Researcher: The target is a bacterial ABM domain-containing protein.

Target sequence: MAVCTIFDMPGVSQAQYEAVCRDLNHGKLLTSLSDWPGGGILSHTSGPTPTGWRVIDVWESEEDFRRFGEMLGPLMQKHGFPNIQPQVFPVHNLVNRGVGQTR

Starting nanobody, numbered sequentially like the target: EVQLVESGGGLVEAGGSLRLSCVASGLDFDNSTMAWFRQVPGQEREFVSHIMPGNSFAYYADSVKGRFTISRDNAKNAMYLQMNELKPDDTAVYYCAATERFFNLSIKPEKYDFWGQGTQVTVSS

In silico complex, binder last:
């Protein structure tokens, strides 16, 4: 069953987010779904909020999220993130517009 | 000093139900991932289920998925395991475990810092 995860991270900066991304992807940012270690990610959205940073992901399964979380937790700690718990809920409907560009 | 105390174990016939409780003291419970493991004599501890702080995410071993439900009550510093449709293969000592580690989704026993004494569950055929 697909799941959606939301990390709403007060006080987290773009630099902290990108540092975690580089640790996950051999020094490079994450720019394709295939860049996520372990696979199973269907969608990734991240950006600044008035209080910090927010990430919204969709995963093919709870197990895919759990496996990624095992890798993610230590990296968040390494880069000074607050101890944040994501919201997790089942995906009822996922609709995306396919676009053939990256900018 | 952190203490985790399990209760609710016992003898039950196959197909029956039990509800386990784990009460924590001395633990930053609201920020801890809580877990259940089980162990049959002569075998390694087996992951059963864990639940993140705030009831945001619960995960289950395949062998118990759909039959067991983990929950937590932060006001009572308590975690629960509702076990339905019990099978003889569920017979084991059930352990409450906790980690105060930052955002931890591990299913490995060595990643959990605190452990209870265990409560026996015996499922007769």
């Amino acid at each position: 069953m697909a799941v959606c995860t939301i990390f709403d991270m007060p006080g987290v900066s773009q630099a902290q987010y990108e540092a975690v991304c580089r640790d996950l992807n051999h020094g490079k940012l994450l720019t394709s779904l295939s860049d996520w270690p372990g696979g199973g990610i269907l969608s990734h959205t991240s950006g600044p909020t008035p209080t910090g940073w927010r990430v919204i992901d969709v995963w093919e399964s709870e197990e895919d999220f759990r496996r990624f979380g095992e890798m993610l937790g230590p990296l968040m700690q390494k880069h000074g993130f607050p101890n944040i718990q994501p919201q997790v809920f089942p995906v009822h409907n996922l609709v995306n517009r396919g676009v053939g560009q990256t900018r | 000093e952190v203490q985790l105390v399990e209760s609710g174990g016992g003898l039950v016939e196959a197909g029956g139900s039990l509800r386990l409780s784990c009460v924590a003291s001395g633990l930053d419970f609201d920020n801890s991932t809580m877990a259940w493991f089980r162990q049959v004599p002569g075998q390694e501890r087996e992951f059963v289920s864990h639940i993140m702080p705030g009831n945001s995410f619960a995960y289950y071993a395949d062998s118990v998925k759909g039959r067991f439900t983990i929950s937590r009550d932060n006001a009572k510093n308590a975690m629960y395991l509702q076990m339905n449709e019990l099978k003889p293969d569920d017979t084991a000592v059930y352990y409450c475990a906790a980690t105060e580690r930052f955002f931890n989704l591990s299913i490995k026993p060595e990643k959990y810092d605190f452990w209870g004494q265990g409560t026996q569950v015996t499922v007769s055929s």

Modeller: All structures and effects of sequence changes here are inferred from computer predictions, not measured.

Researcher: The binder's Y59, in CDR2, lies against target helix residues E62, E63 and R66, hydrogen-bonding to E63. Its L105, in CDR3, touches target F65, R66 and G69, with a backbone bond to R66. Suppose Y59L/L105I is introduced. What happens to binding?

Modeller: It would probably weaken greatly, and the mutant has no reliable docked position. Leucine cannot make tyrosine's hydrogen bond, and isoleucine's branch near the backbone may fit poorly against the helix. Either could be responsible.

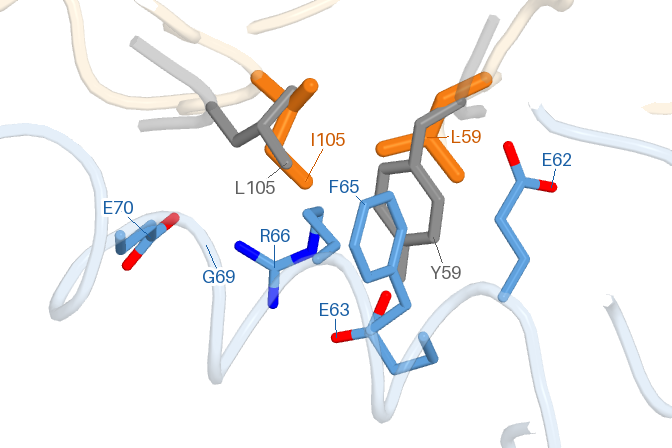
Y59L/L105I near target E62, E63, F65, R66 and G69, with old side chains gray, new ones orange and target residues blue. These views use one predicted model apiece and draw its polar contacts as dashes; the text counts only contacts that most of the models share.

Researcher: The binder's F57, in CDR2, contacts target E62, F65 and V88. Its F103, in CDR3, nestles among target F7, G69, L72, G73 and P86, with a backbone bond to N83. Could you check whether F57N/F103L makes a stronger partner?

Modeller: No, a weaker one is predicted, with its placement uncertain. Both replacements remove rings from largely nonpolar surfaces, so I suspect lost hydrophobic packing.

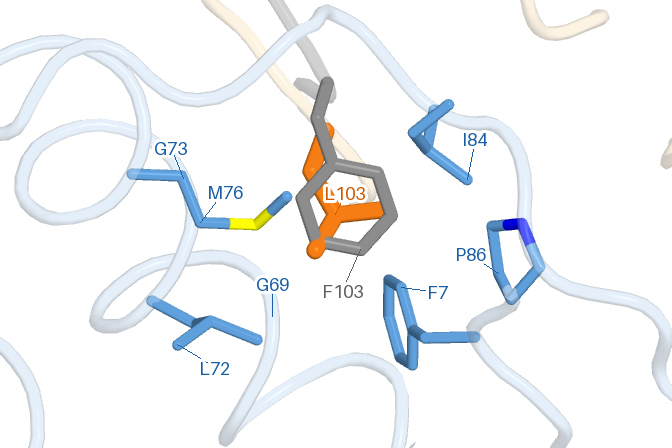
F103L among target F7, G69, L72, G73 and P86.

Researcher: Evaluate Y59F/F103Y, at the binder's contacts with target E63 and the F7/L72 pocket: better, worse or equivalent?

Modeller: A far worse binder, by prediction, with no dependable arrangement. Position 59 loses the hydroxyl that can bond to target E63, while 103 gains one in greasy surroundings, where burying it may be costly.

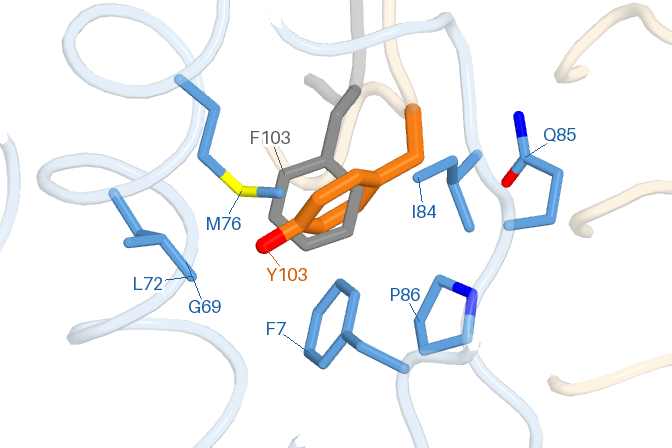
F103Y beside target F7, L72, M76 and P86.

Researcher: In the binder's CDR2, P53 rests on target Q85 and S56 hydrogen-bonds to the backbone of target P86. What happens to affinity with P53V/S56L?

Modeller: Predicted affinity falls, and the new contacts are unclear. Leucine cannot reproduce serine's side-chain bond, and valine may change the loop's shape.

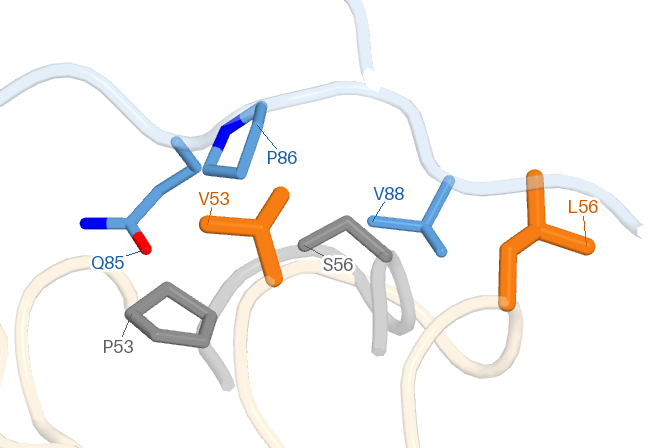
P53V/S56L laid onto the earlier design's pose, near target Q85, P86 and V88.

Researcher: In CDR3, the binder's F102 spans target G73, M76, Q77 and loop residues F81, P82 and N83, while its S106 hydrogen-bonds to target E70. How would binding respond to F102W/S106N?

Modeller: It would likely weaken sharply, and the model cannot place this mutant with confidence. Tryptophan may crowd the space between helix and loop, or asparagine may be too long for serine's bond.

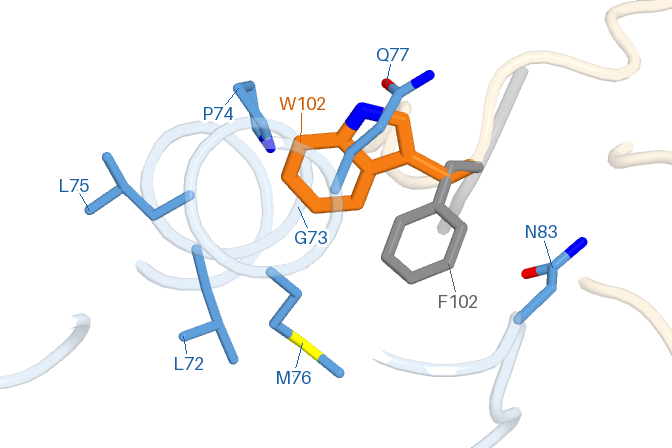
F102W laid onto the earlier design's pose, near target G73, M76, Q77 and N83.

Researcher: The binder's Y59 and L105 both touch target R66. Does Y59K/L105N give a stronger partner?

Modeller: No, a much weaker one is expected, with no clear binding mode. Lysine might pair with the target's glutamates, but it lacks the ring's flat surface and brings positive charge near R66. Asparagine, meanwhile, probably covers target F65 poorly.

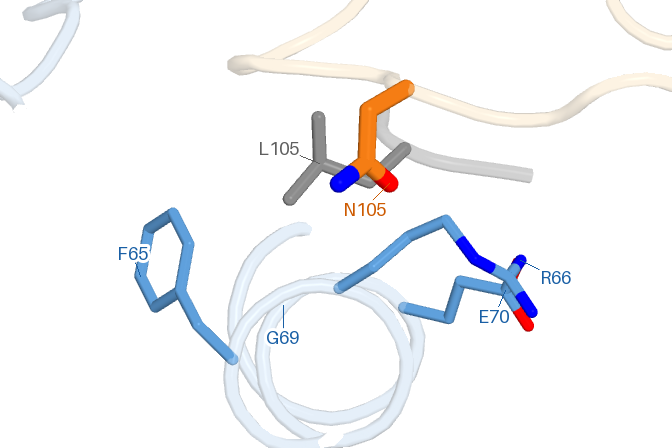
L105N beside target F65, R66, G69 and E70.

Researcher: Evaluate P53R/F57I, which replaces the binder's proline on target Q85 and its ring against target F65 and V88.

Modeller: A worse binder in the prediction, and its docking is unsettled. Isoleucine stays hydrophobic but may not reach across the same surface, while arginine puts a long, charged chain in place of a compact one.

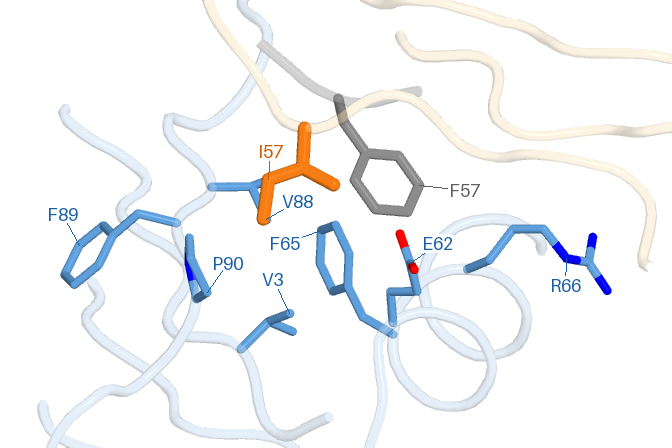
F57I near target E62, F65, R66 and V88.

Researcher: What does Y59F/F103G do to affinity, given the binder's bond from Y59 to target E63 and F103's place against target L72?

Modeller: Computed affinity drops steeply, leaving no trustworthy contacts. Glycine would leave the pocket empty and loosen CDR3, though the missing hydroxyl at 59 could contribute too.

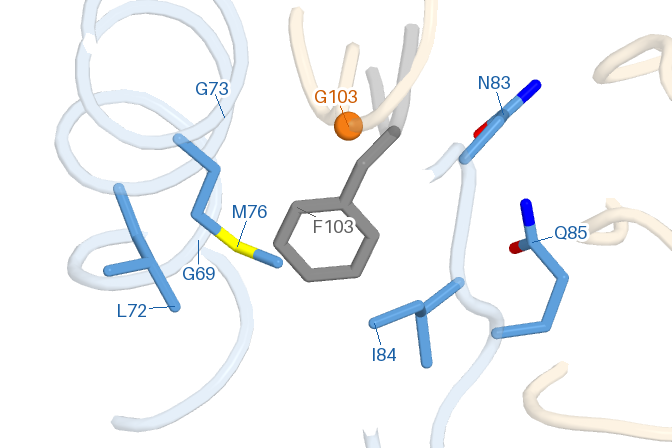
F103G laid onto the earlier design's pose, near target G69, L72, G73 and M76.

Researcher: Suppose Y59W is introduced alone, where the binder's tyrosine meets target E62, E63 and R66. What happens to binding?

Modeller: It would probably weaken, and the complex becomes uncertain. This time the effect belongs to one replacement. In these surroundings, the larger ring may not make up for tyrosine's bond to target E63.

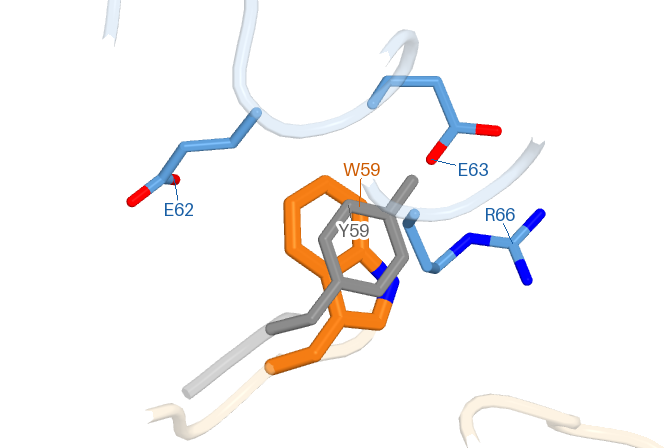
Y59W beside target E62, E63 and R66.

Researcher: The binder's F57 covers target F65 and V88, and its F103 reaches target F7 and L72. Could you check whether F57I/F103W is a stronger partner?

Modeller: No, it is predicted to be far weaker, without a convincing fit. Tryptophan may be too large for the pocket. Smaller, larger and more polar residues at 103 have all fared poorly, suggesting a close match to phenylalanine, although each came with a second replacement.

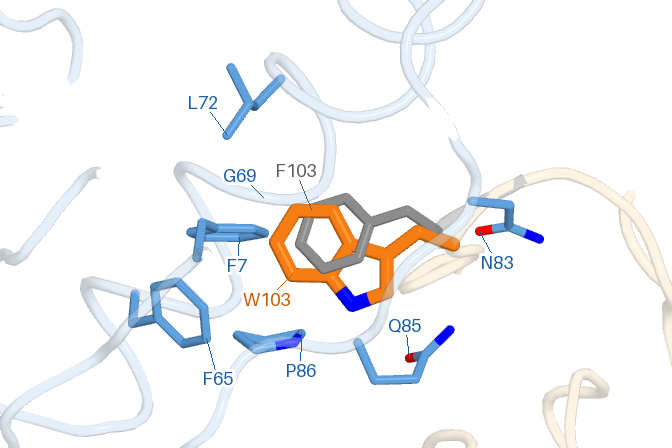
F103W among target F7, F65, L72 and P86.

Researcher: Evaluate F57Y/F102Y. The binder's F57 touches target E62, F65 and V88, and its F102 lies between the target's helix at G73 and loop at F81.

Modeller: Worse, according to the model. Y57 keeps target F65 and V88 but loses E62. Y102 loses target G73 and gains hydrogen bonds to the backbone of F81 and P82, while the binder's S56 lets go of target P86. The new bonds apparently do not repay those losses, and the starting sequence remains the working design.

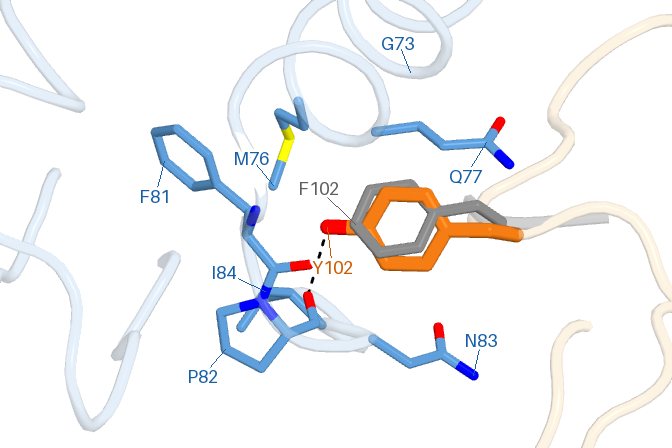
F102Y near target M76, Q77, F81, P82 and N83.

Researcher: The binder's P53 sits on target Q85, while its R101, in CDR3, has no steady target contact. What happens to affinity with P53S/R101W?

Modeller: Predicted affinity rises, so this becomes the working design. S53 makes a backbone hydrogen bond to target Q85, and W101 just grazes target Q77 and N83. The binder's F102 gains a backbone bond to target N83, and its F103 reaches target F65. Lost are binder S56's bond to target P86, and both binder Y59's packing and framework K65's salt bridge with target E62.

Serine has a backbone NH that proline lacks, and both loops may settle better against the target, but neither replacement can be credited alone.

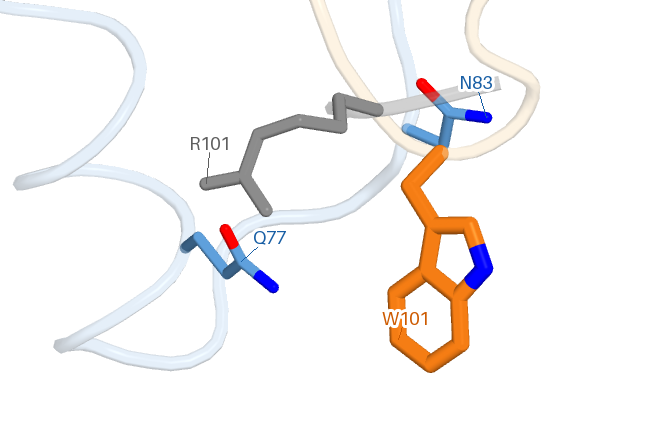
R101W near target Q77 and N83.

Researcher: The binder's Y59 now bonds to target E63 and lies against E63 and R66. Suppose Y59W is added to this working design. What then?

Modeller: Binding would likely improve, and W59 is carried forward. It has no hydrogen bond to target E63, but covers E62, E63 and R66. Elsewhere, binder W101 bonds to the backbone of target G73 and touches P82, and binder F103 reaches target Q85.

The same replacement was unfavorable earlier, so its effect depends on P53S/R101W. Perhaps those shift the binder enough for the broader ring to fit and recover the contact with target E62.

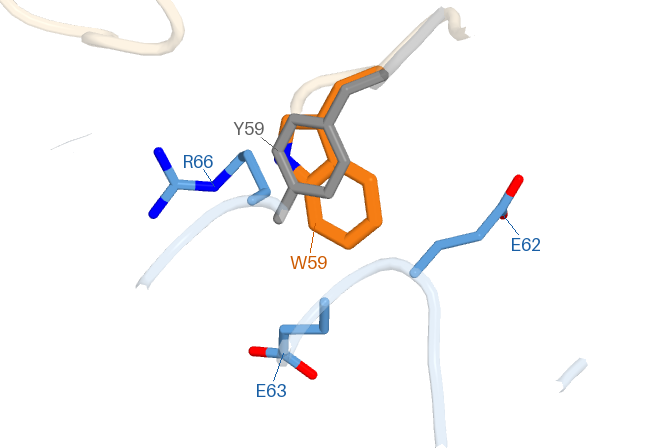
Y59W next to target E62, E63 and R66.

Researcher: Early in the binder's CDR3, T99 has no steady target contact and E100 makes a backbone bond to target N83. Does T99D/E100Q give a stronger partner?

Modeller: Yes, a stronger one is predicted, and both replacements join the working design. D99 has no steady contact either, and Q100 keeps the same bond. Binder I107 gains a backbone bond to target E70, and binder S53's bond to target Q85 shows up again. The replaced residues' own contacts do not explain the gain. Moving the negative charge may favor the loop's bound shape.

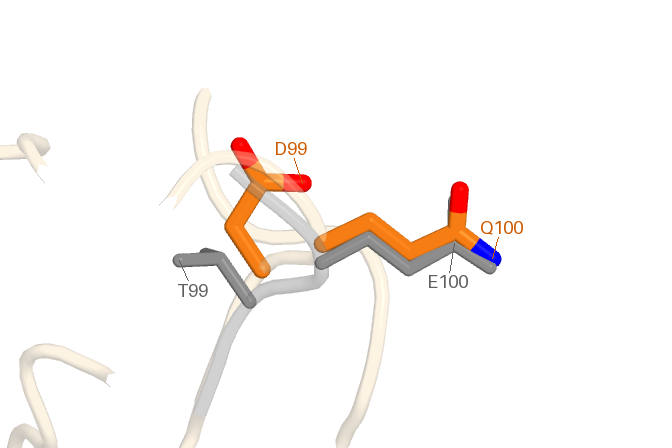
T99D/E100Q, with no target residue close enough to be drawn.

Researcher: The binder's L105 still lies on target F65, R66 and G69, and its S106 touches and hydrogen-bonds to target E70. Evaluate L105R/S106D.

Modeller: A far worse binder is expected, with no reliable placement. Arginine would sit by target R66 and aspartate by target E70, so repulsion between like charges is plausible, along with the loss of leucine's packing.

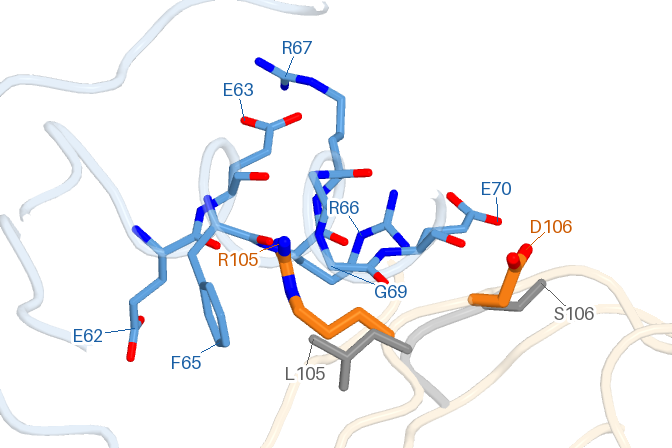
L105R/S106D laid onto the earlier design's pose, near target F65, R66, G69 and E70.

Researcher: In the binder's CDR2, H50 leans on target R66 and N55 has no steady target contact. What happens to affinity with H50T/N55S?

Modeller: Modelled affinity falls sharply. T50 makes no steady contact, and S55 only brushes target P86 and V88. Binder N31 loses its backbone bond to target Q85, and binder M52 comes away from target F65 and Q85. The pair seems to disturb the seating of neighboring residues as well.

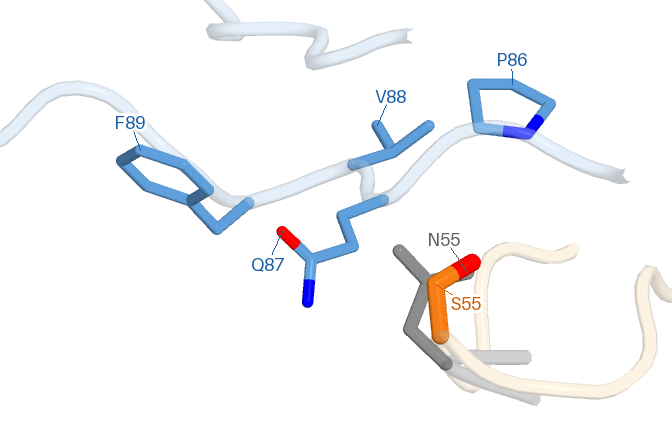
N55S near target P86, Q87, V88 and F89.

Researcher: Which design is best overall?

Modeller: The one carrying P53S/Y59W/T99D/E100Q/R101W. It is predicted to bind far better than the start, with a confidently modelled interface.

Final sequence: EVQLVESGGGLVEAGGSLRLSCVASGLDFDNSTMAWFRQVPGQEREFVSHIMSGNSFAWYADSVKGRFTISRDNAKNAMYLQMNELKPDDTAVYYCAADQWFFNLSIKPEKYDFWGQGTQVTVSS

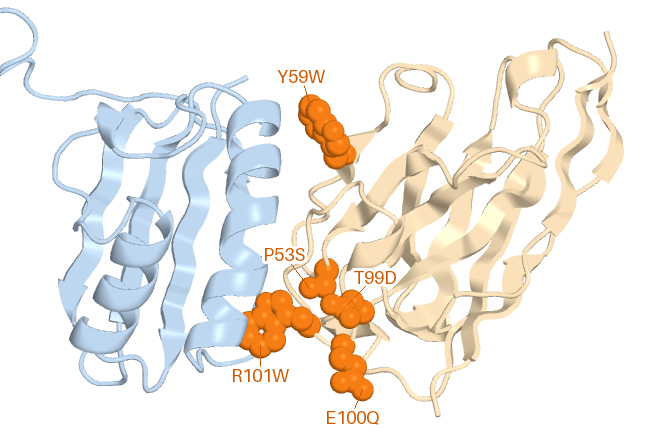
The final complex, with the target pale blue, the binder pale orange and side chains that differ from the start as orange spheres.

Researcher: What does this target want from a binder?

Modeller: The predictions favor hydrophobic coverage of its helix and the adjoining surface. That means binder F103 in the pocket formed by target F7, F65, L72 and M76, binder F57 and M52 over target F65 and V88, and binder L105 against the helix. Binder W101 covers target M76, Q77 and P82, with F102 now lying on target N83 and Q85. At binder position 59 a broad ring suits target E62, E63 and R66, with tryptophan preferred only once P53S/R101W is present. Binder H50 also rests on target R66.

Around this core, they favor hydrogen bonds. Binder N31, T33, S53, Q100 and F102 engage the target loop at N83 or Q85, and the small, neutral binder S106 meets target E70.

They disfavor resizing binder F103, adding hydroxyls at 57 and 102, removing the rings at 57 or 59, changing H50 and N55 together, and placing like charges beside target R66 and E70. Most of this evidence comes from paired replacements, so the preference at any single position remains an inference.